Designing a nanobody against a Streptomyces phosphopantetheinyl transferase

A tryptophan in a target loop is the landmark of this site, with aromatic and charged helix residues and a pair of loop acids nearby. The target is a Streptomyces protein of the 4'-phosphopantetheinyl transferase superfamily, possibly a single domain of it. All structures and binding changes here come from a model's assessment of each interface, and none is measured.

Target: MQTLRRPGTPWDRILFSAKESVYKAWFPLTELWLDFEEAELDLSPDGTFAARLLVPGPVVGGLRLKGFDGRWAVRDGLLATAIAVSP

Starting nanobody: QVQLQESGGGLVQPGGSLRLSCAASGFTVSDYVMGWFRQAPGKEREFVAASLSKYGLTNYADSVKGRFTISTDNAKNTVYLQMNSLNSGDTAVYYCAAGLDIFKGPRRPKHYDYWGQGTQVTVSS

The predicted pose of the binder on its target:
Amino acid sequence: MQTLRRPGTPWDRILFSAKESVYKAWFPLTELWLDFEEAELDLSPDGTFAARLLVPGPVVGGLRLKGFDGRWAVRDGLLATAIAVSP
Amino acid sequence: QVQLQESGGGLVQPGGSLRLSCAASGFTVSDYVMGWFRQAPGKEREFVAASLSKYGLTNYADSVKGRFTISTDNAKNTVYLQMNSLNSGDTAVYYCAAGLDIFKGPRRPKHYDYWGQGTQVTVSS
Repeated sequence: MQTLRRPGTPWDRILFSAKESVYKAWFPLTELWLDFEEAELDLSPDGTFAARLLVPGPVVGGLRLKGFDGRWAVRDGLLATAIAVSP
Repeated sequence: QVQLQESGGGLVQPGGSLRLSCAASGFTVSDYVMGWFRQAPGKEREFVAASLSKYGLTNYADSVKGRFTISTDNAKNTVYLQMNSLNSGDTAVYYCAAGLDIFKGPRRPKHYDYWGQGTQVTVSS
């Protein structure tokens, strides 16, 4: 059973960092400002996350962008997130 | 206490230039979405430009792209709007705004939490 409020896991910090990583990947690729009201971001306890557009995304290199996949990790109070582009 | 104060408005001839300033206090401009909006009489408030300088994000309305430039002087905690090649369609009261939720898009007035009082720009015919 998954819960985003379990003790010891800073889900709000993880969410913020994941959104920031998406911003940093999104803008150089598209030159557009992503509005997270038009995207869904899912965090998983297994150290992954996904961002998916809720509206049609821009066309980049001939392909319509649908979102990003990423990973998160927390160790000794330190948080890291990283992004991979998703077709 | 958050405050935004615009300045630099005035009367300008078509084809001319002005630079608007938005001096901020109570927060660091580079950490938040800083936007410029304008409102002509009888019209709705219209998005002009925005920046989130910490991440190098900018956005411009199509009607001003290539003519207007938003920039930030972090030492003065001030945001600028350089307006070139002005025409009569640019006549309006210009407002500076700050949006605390940096993950909302920059184009909707409802996404901004703080607003300046505005500065008038008039392009003479």

Residues are numbered sequentially along each chain, not by an antibody scheme. Every substitution is in the nanobody and is judged against the template, the best design so far.

Mutant 1. Q: Phe103 in CDR3 lies against the target's Phe16, Lys19, Glu20, Tyr23 and Phe36, and forms a backbone hydrogen bond with Phe36. What does F103L do? A: The predicted effect is strongly negative. The model finds no reliable placement for the nanobody. Leucine is hydrophobic too, but probably cannot replace a flat ring among these aromatic neighbours.

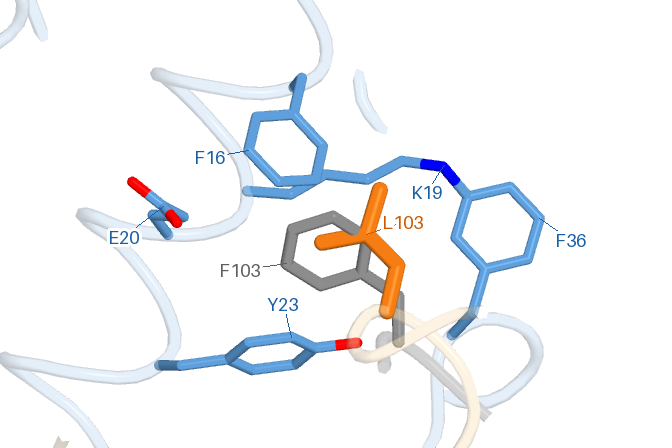
F103L with target Phe16, Lys19, Glu20, Tyr23 and Phe36; close-ups show the old side chain in gray, the new in orange and target residues in blue. Only one of the repeated predictions is pictured each time, with dashes for its possible hydrogen bonds; the discussion ignores those that don't recur across predictions.

Mutant 2. Q: Arg108 in CDR3 forms a salt bridge with target Glu37. How does R108F fare? A: It is expected to reduce affinity, and the binding geometry becomes uncertain. An uncharged ring cannot pair with a carboxylate, which likely accounts for the loss.

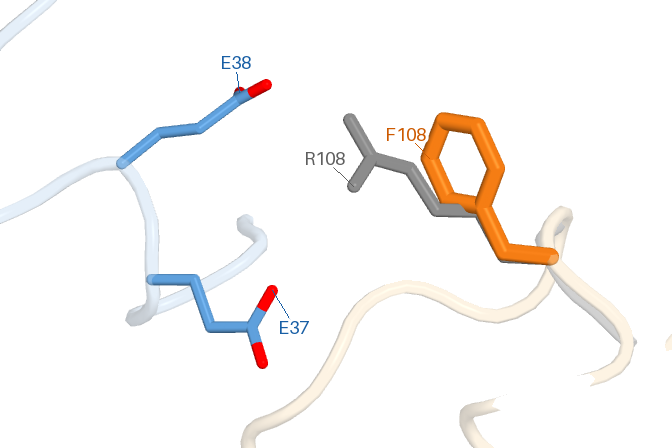
R108F near target Glu37 and Glu38.

Mutant 3. Q: Pro106 in CDR3 rests against target Trp33. What follows from P106W? A: The calculation strongly disfavors it and settles on no dependable complex. Proline is compact and restrains the backbone, so tryptophan may both crowd the contact and loosen the loop.

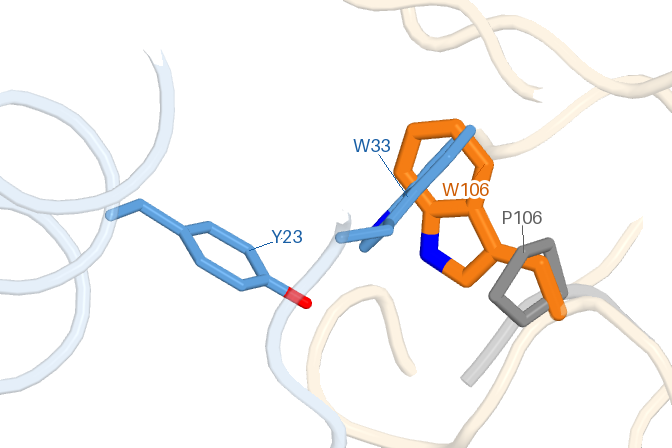
P106W, overlaid on the template's pose, with target Tyr23 and Trp33.

Mutant 4. Q: Leu57 in CDR2 touches the target's Tyr23, Phe27 and Trp33. What is the effect of L57N? A: This mutant is much less likely to bind, by the model, and its position on the target is unresolved. A short polar amide is presumably a poor partner for a cluster of aromatic rings.

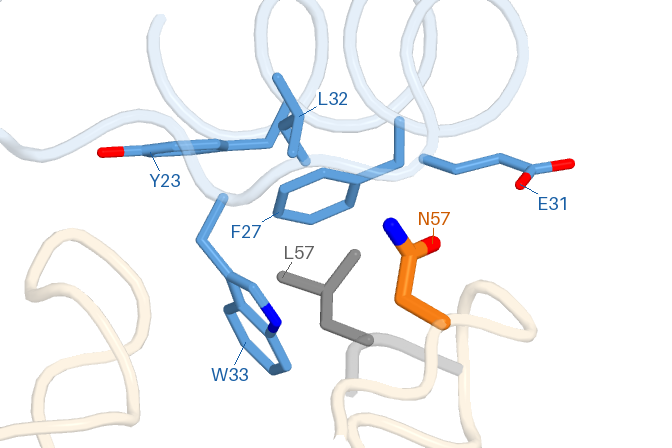
L57N with target Tyr23, Phe27, Glu31, Leu32 and Trp33.

Mutant 5. Q: CDR3's Phe103 sits among target Phe16, Lys19, Glu20, Tyr23 and Phe36. How does F103I compare? A: It is predicted to be very harmful, with no trustworthy docking. Isoleucine fails much as leucine does, suggesting that this spot needs the ring's size and shape as well as its hydrophobicity.

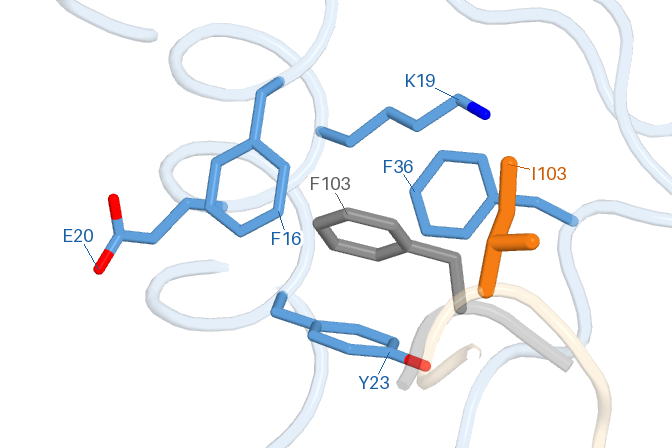
F103I, overlaid on the template's pose, with target Phe16, Lys19, Glu20, Tyr23 and Phe36.

Mutant 6. Q: Tyr55 in CDR2 hydrogen-bonds to target Glu20 and lies along both Glu20 and Lys24. What happens with Y55K? A: A large drop in affinity is expected, and no arrangement emerges clearly. Lysine could in principle pair with the glutamate, but it gives up the ring's surface and may be repelled by target Lys24.

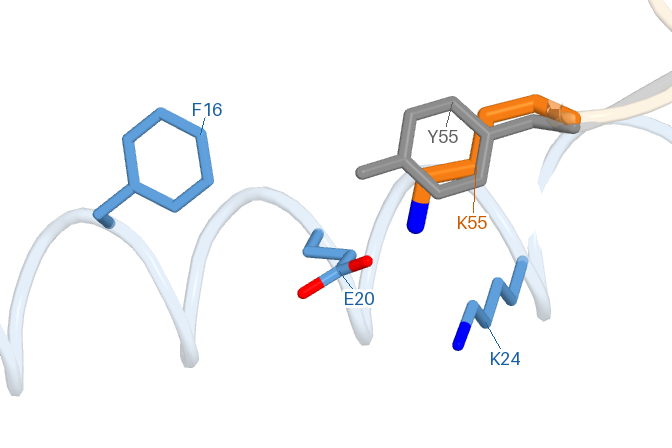
Y55K, overlaid on the template's pose, with target Phe16, Glu20 and Lys24.

Mutant 7. Q: Leu52 in CDR2 contacts target Trp33. What does L52Q bring? A: The predicted effect is sharply negative, leaving the complex poorly defined. Glutamine probably places a polar group where the tryptophan's ring is better covered by hydrocarbon.

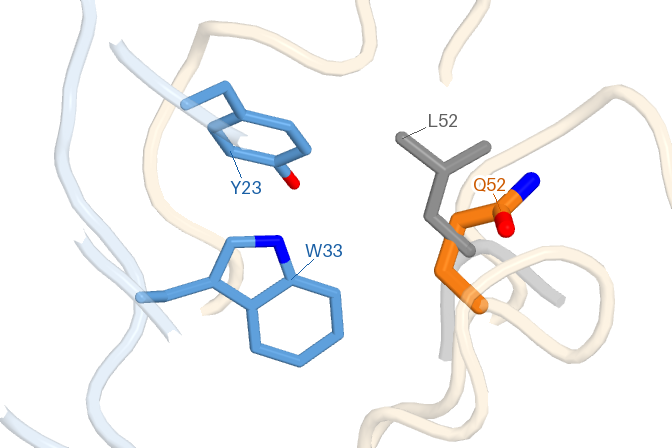
L52Q beside target Tyr23 and Trp33.

Mutant 8. Q: CDR2's Leu57 meets target Tyr23, Phe27 and Trp33. What is the verdict on L57M? A: It is expected to enhance affinity and becomes the template. Met57 keeps the same aromatic partners, while the nanobody's Tyr55 gains contact with target Tyr23. Methionine's flexible, unbranched chain and polarizable sulfur may fit the rings more comfortably, letting CDR2 settle against them.

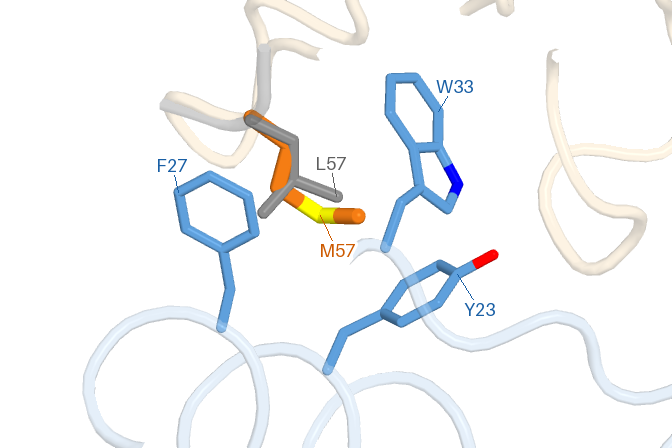
L57M with target Tyr23, Phe27 and Trp33.

Mutant 9. Q: In the Met57 template, the nanobody's Phe103 touches target Phe16, Lys19, Tyr23 and Phe36 and keeps its backbone bond to Phe36. What does F103L do in this setting? A: The calculation strongly disfavors it here too, and cannot place the nanobody with any assurance. The gain in CDR2 apparently does not make the CDR3 ring dispensable.

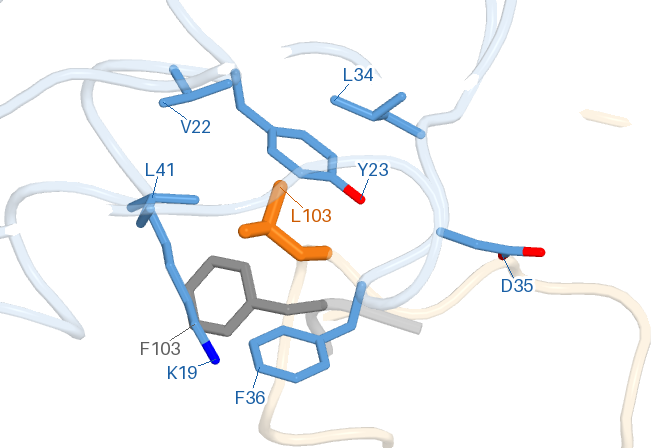
F103L with target Lys19, Val22, Tyr23, Leu34, Asp35, Phe36 and Leu41.

Mutant 10. Q: The nanobody's Met57 nestles against target Tyr23, Phe27 and Trp33. How does M57E fare? A: Binding becomes far less likely, by the model, and no convincing complex forms. Glutamate has a similar length to methionine, but burying its charge among aromatic rings is probably costly. Together with the asparagine result, this points to a need for a nonpolar side chain.

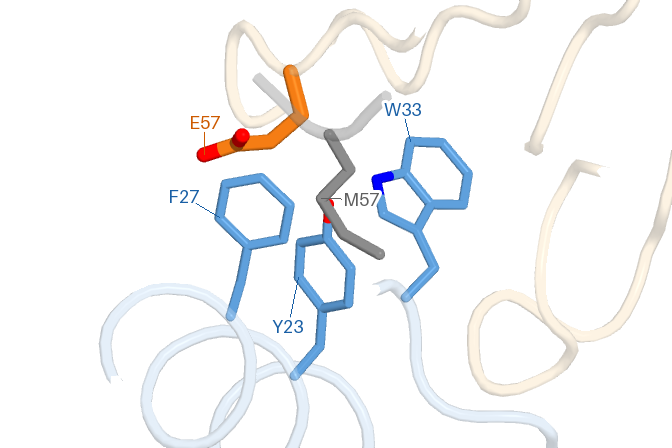
M57E with target Tyr23, Phe27 and Trp33.

Mutant 11. Q: The nanobody's Leu52 now touches both Tyr23 and Trp33 of the target. What comes of L52F? A: It is predicted to be very harmful. Phe52 reaches the same partners, so the contacts alone do not explain the drop. The larger, rigid ring may strain the fit.

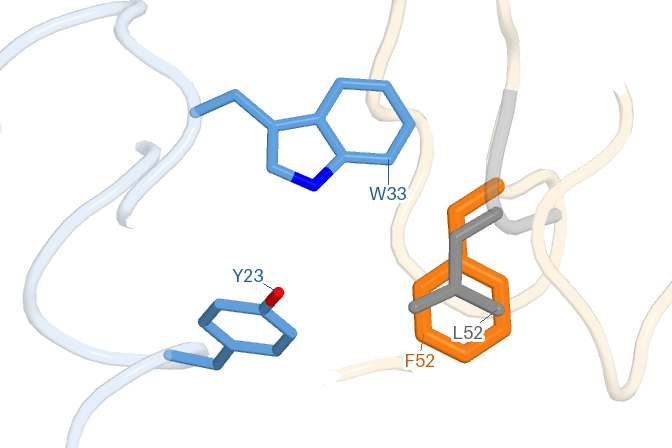
L52F beside target Tyr23 and Trp33.

Mutant 12. Q: CDR3's Pro106 lies against target Trp33. What does P106L do? A: Affinity is expected to fall steeply, and the nanobody's orientation is left in doubt. Since leucine and tryptophan both fare badly, proline's compact shape or its hold on the backbone seems to matter more than added hydrophobic surface.

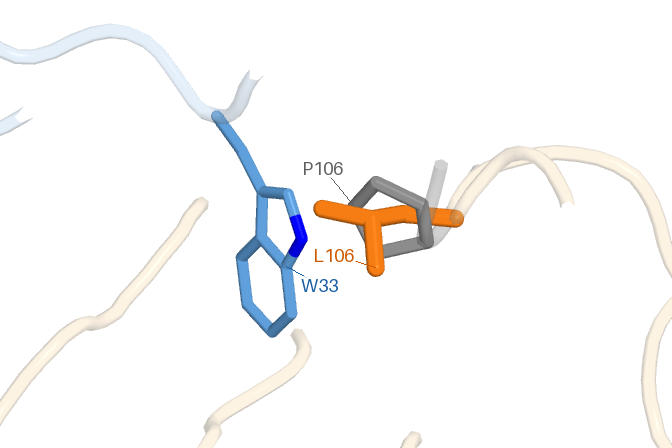
P106L, overlaid on the template's pose, with target Trp33.

Mutant 13. Q: The nanobody's Tyr55 hydrogen-bonds to target Glu20 and contacts Glu20, Tyr23 and Lys24. What is the effect of Y55R? A: The predicted effect is heavily negative, with no well-defined binding mode. Arginine offers a flat group and hydrogen-bond donors, but like lysine it removes the aromatic ring and brings positive charge near target Lys24. Either change could be responsible.

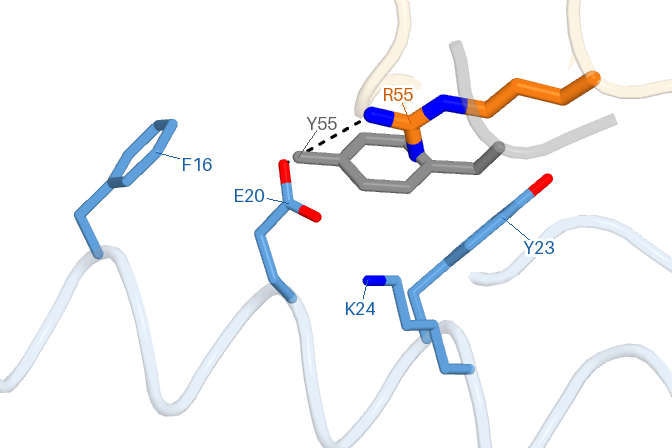
Y55R with target Phe16, Glu20, Tyr23 and Lys24.

Mutant 14. Q: CDR2's Leu52 spans target Tyr23 and Trp33. How does L52V compare? A: The calculation disfavors it, though less severely than glutamine or phenylalanine. Val52 still touches Trp33 but no longer reaches Tyr23. It seems to have suitable chemistry and too little length.

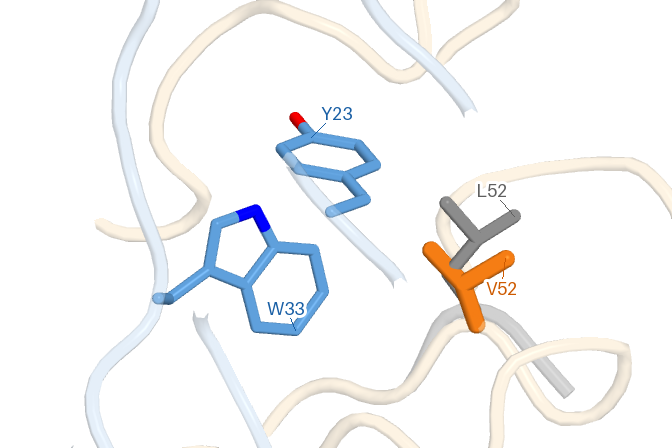
L52V beside target Tyr23 and Trp33.

Mutant 15. Q: CDR2's Tyr55 lies across target Glu20, Tyr23 and Lys24, with a hydrogen bond to Glu20. What follows from Y55N? A: By the model, this mutant is much less likely to bind, and its placement is unreliable. Asparagine is neutral, so charge repulsion cannot explain every loss here. The common factor is probably the missing ring, which supplies surface and carries the hydroxyl out to the glutamate.

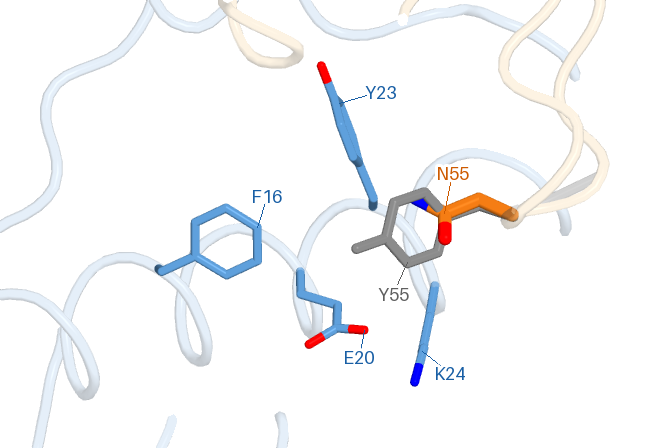
Y55N, overlaid on the template's pose, with target Phe16, Glu20, Tyr23 and Lys24.

Mutant 16. Q: Lys104 in CDR3 only grazes the target's Tyr23, Trp33, Asp35 and Glu37. What does K104L do? A: It is predicted to be harmless but no real help, so the template keeps lysine. Leu104 leans against Glu37. The lysine's charge apparently contributes little despite the nearby acids, or the new contact offsets its loss.

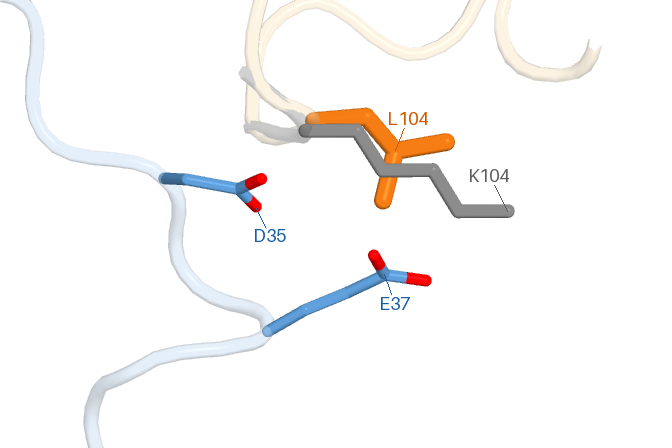
K104L near target Asp35 and Glu37.

Mutant 17. Q: The nanobody's Phe103 contacts target Phe16, Lys19, Tyr23 and Phe36. How does F103R fare? A: It is expected to reduce affinity greatly, and the model yields no credible arrangement. As with leucine and isoleucine, the aromatic ring is gone, and a positive charge beside target Lys19 may add to the cost.

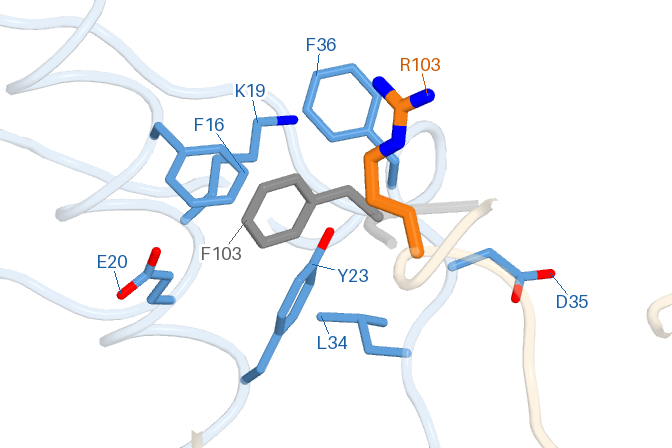
F103R with target Phe16, Lys19, Glu20, Tyr23, Leu34, Asp35 and Phe36.

Mutant 18. Q: Gly105 in CDR3 hydrogen-bonds through its backbone to target Asp35. What is the effect of G105N? A: The predicted effect is positive, and this mutant becomes the template. Asn105 both hydrogen-bonds to Asp35 and rests against it, while the nanobody's Phe103 loses its backbone bond to target Phe36. The fuller contact with the aspartate seems to outweigh that loss, and asparagine tolerates many of the backbone angles that glycine adopts.

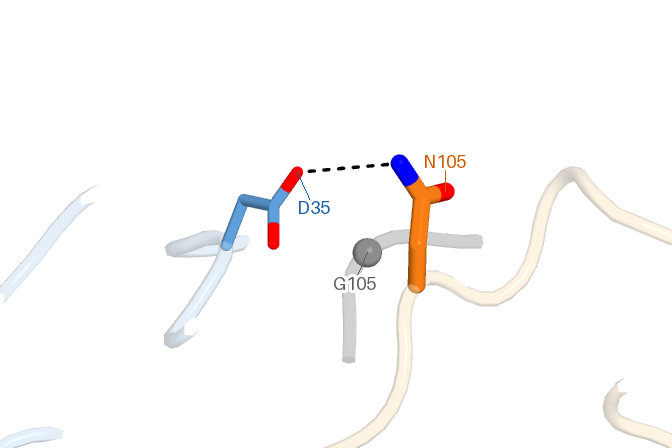
G105N beside target Asp35.

The best design overall carries L57M+G105N. The calculation favors it over the starting nanobody by a wide margin, although the modelled interface is only moderately certain.

Final nanobody: QVQLQESGGGLVQPGGSLRLSCAASGFTVSDYVMGWFRQAPGKEREFVAASLSKYGMTNYADSVKGRFTISTDNAKNTVYLQMNSLNSGDTAVYYCAAGLDIFKNPRRPKHYDYWGQGTQVTVSS

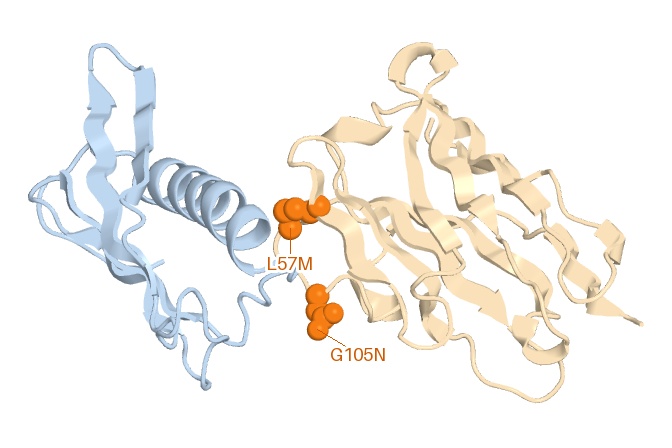
The final complex, with the target in pale blue, the nanobody in pale orange and the side chains that differ from the start as orange spheres.

What does this target want from a binder? Around its Trp33, Tyr23 and Phe27, the predictions favor nonpolar side chains of closely matched size: leucine at nanobody position 52, methionine at 57 and proline at 106. The nanobody's Val33, Ala50 and Asn59 also touch the tryptophan, and the backbone of its Ile102 bonds to Tyr23, but these positions are untested. Along the target's helical surface, the predictions favor aromatic rings, with Phe103 among Phe16, Lys19, Tyr23 and Phe36, and Tyr55 hydrogen-bonded to Glu20. The target's loop acids are best met by polar partners, Asn105 for Asp35 and Arg108 for Glu37, while nanobody position 104 accepts lysine or leucine.

The predictions argue against polar or charged groups at nanobody positions 52 and 57, larger side chains at 52 and 106, a shorter one at 52, giving up the rings at 55 and 103, and removing the salt bridge at 108.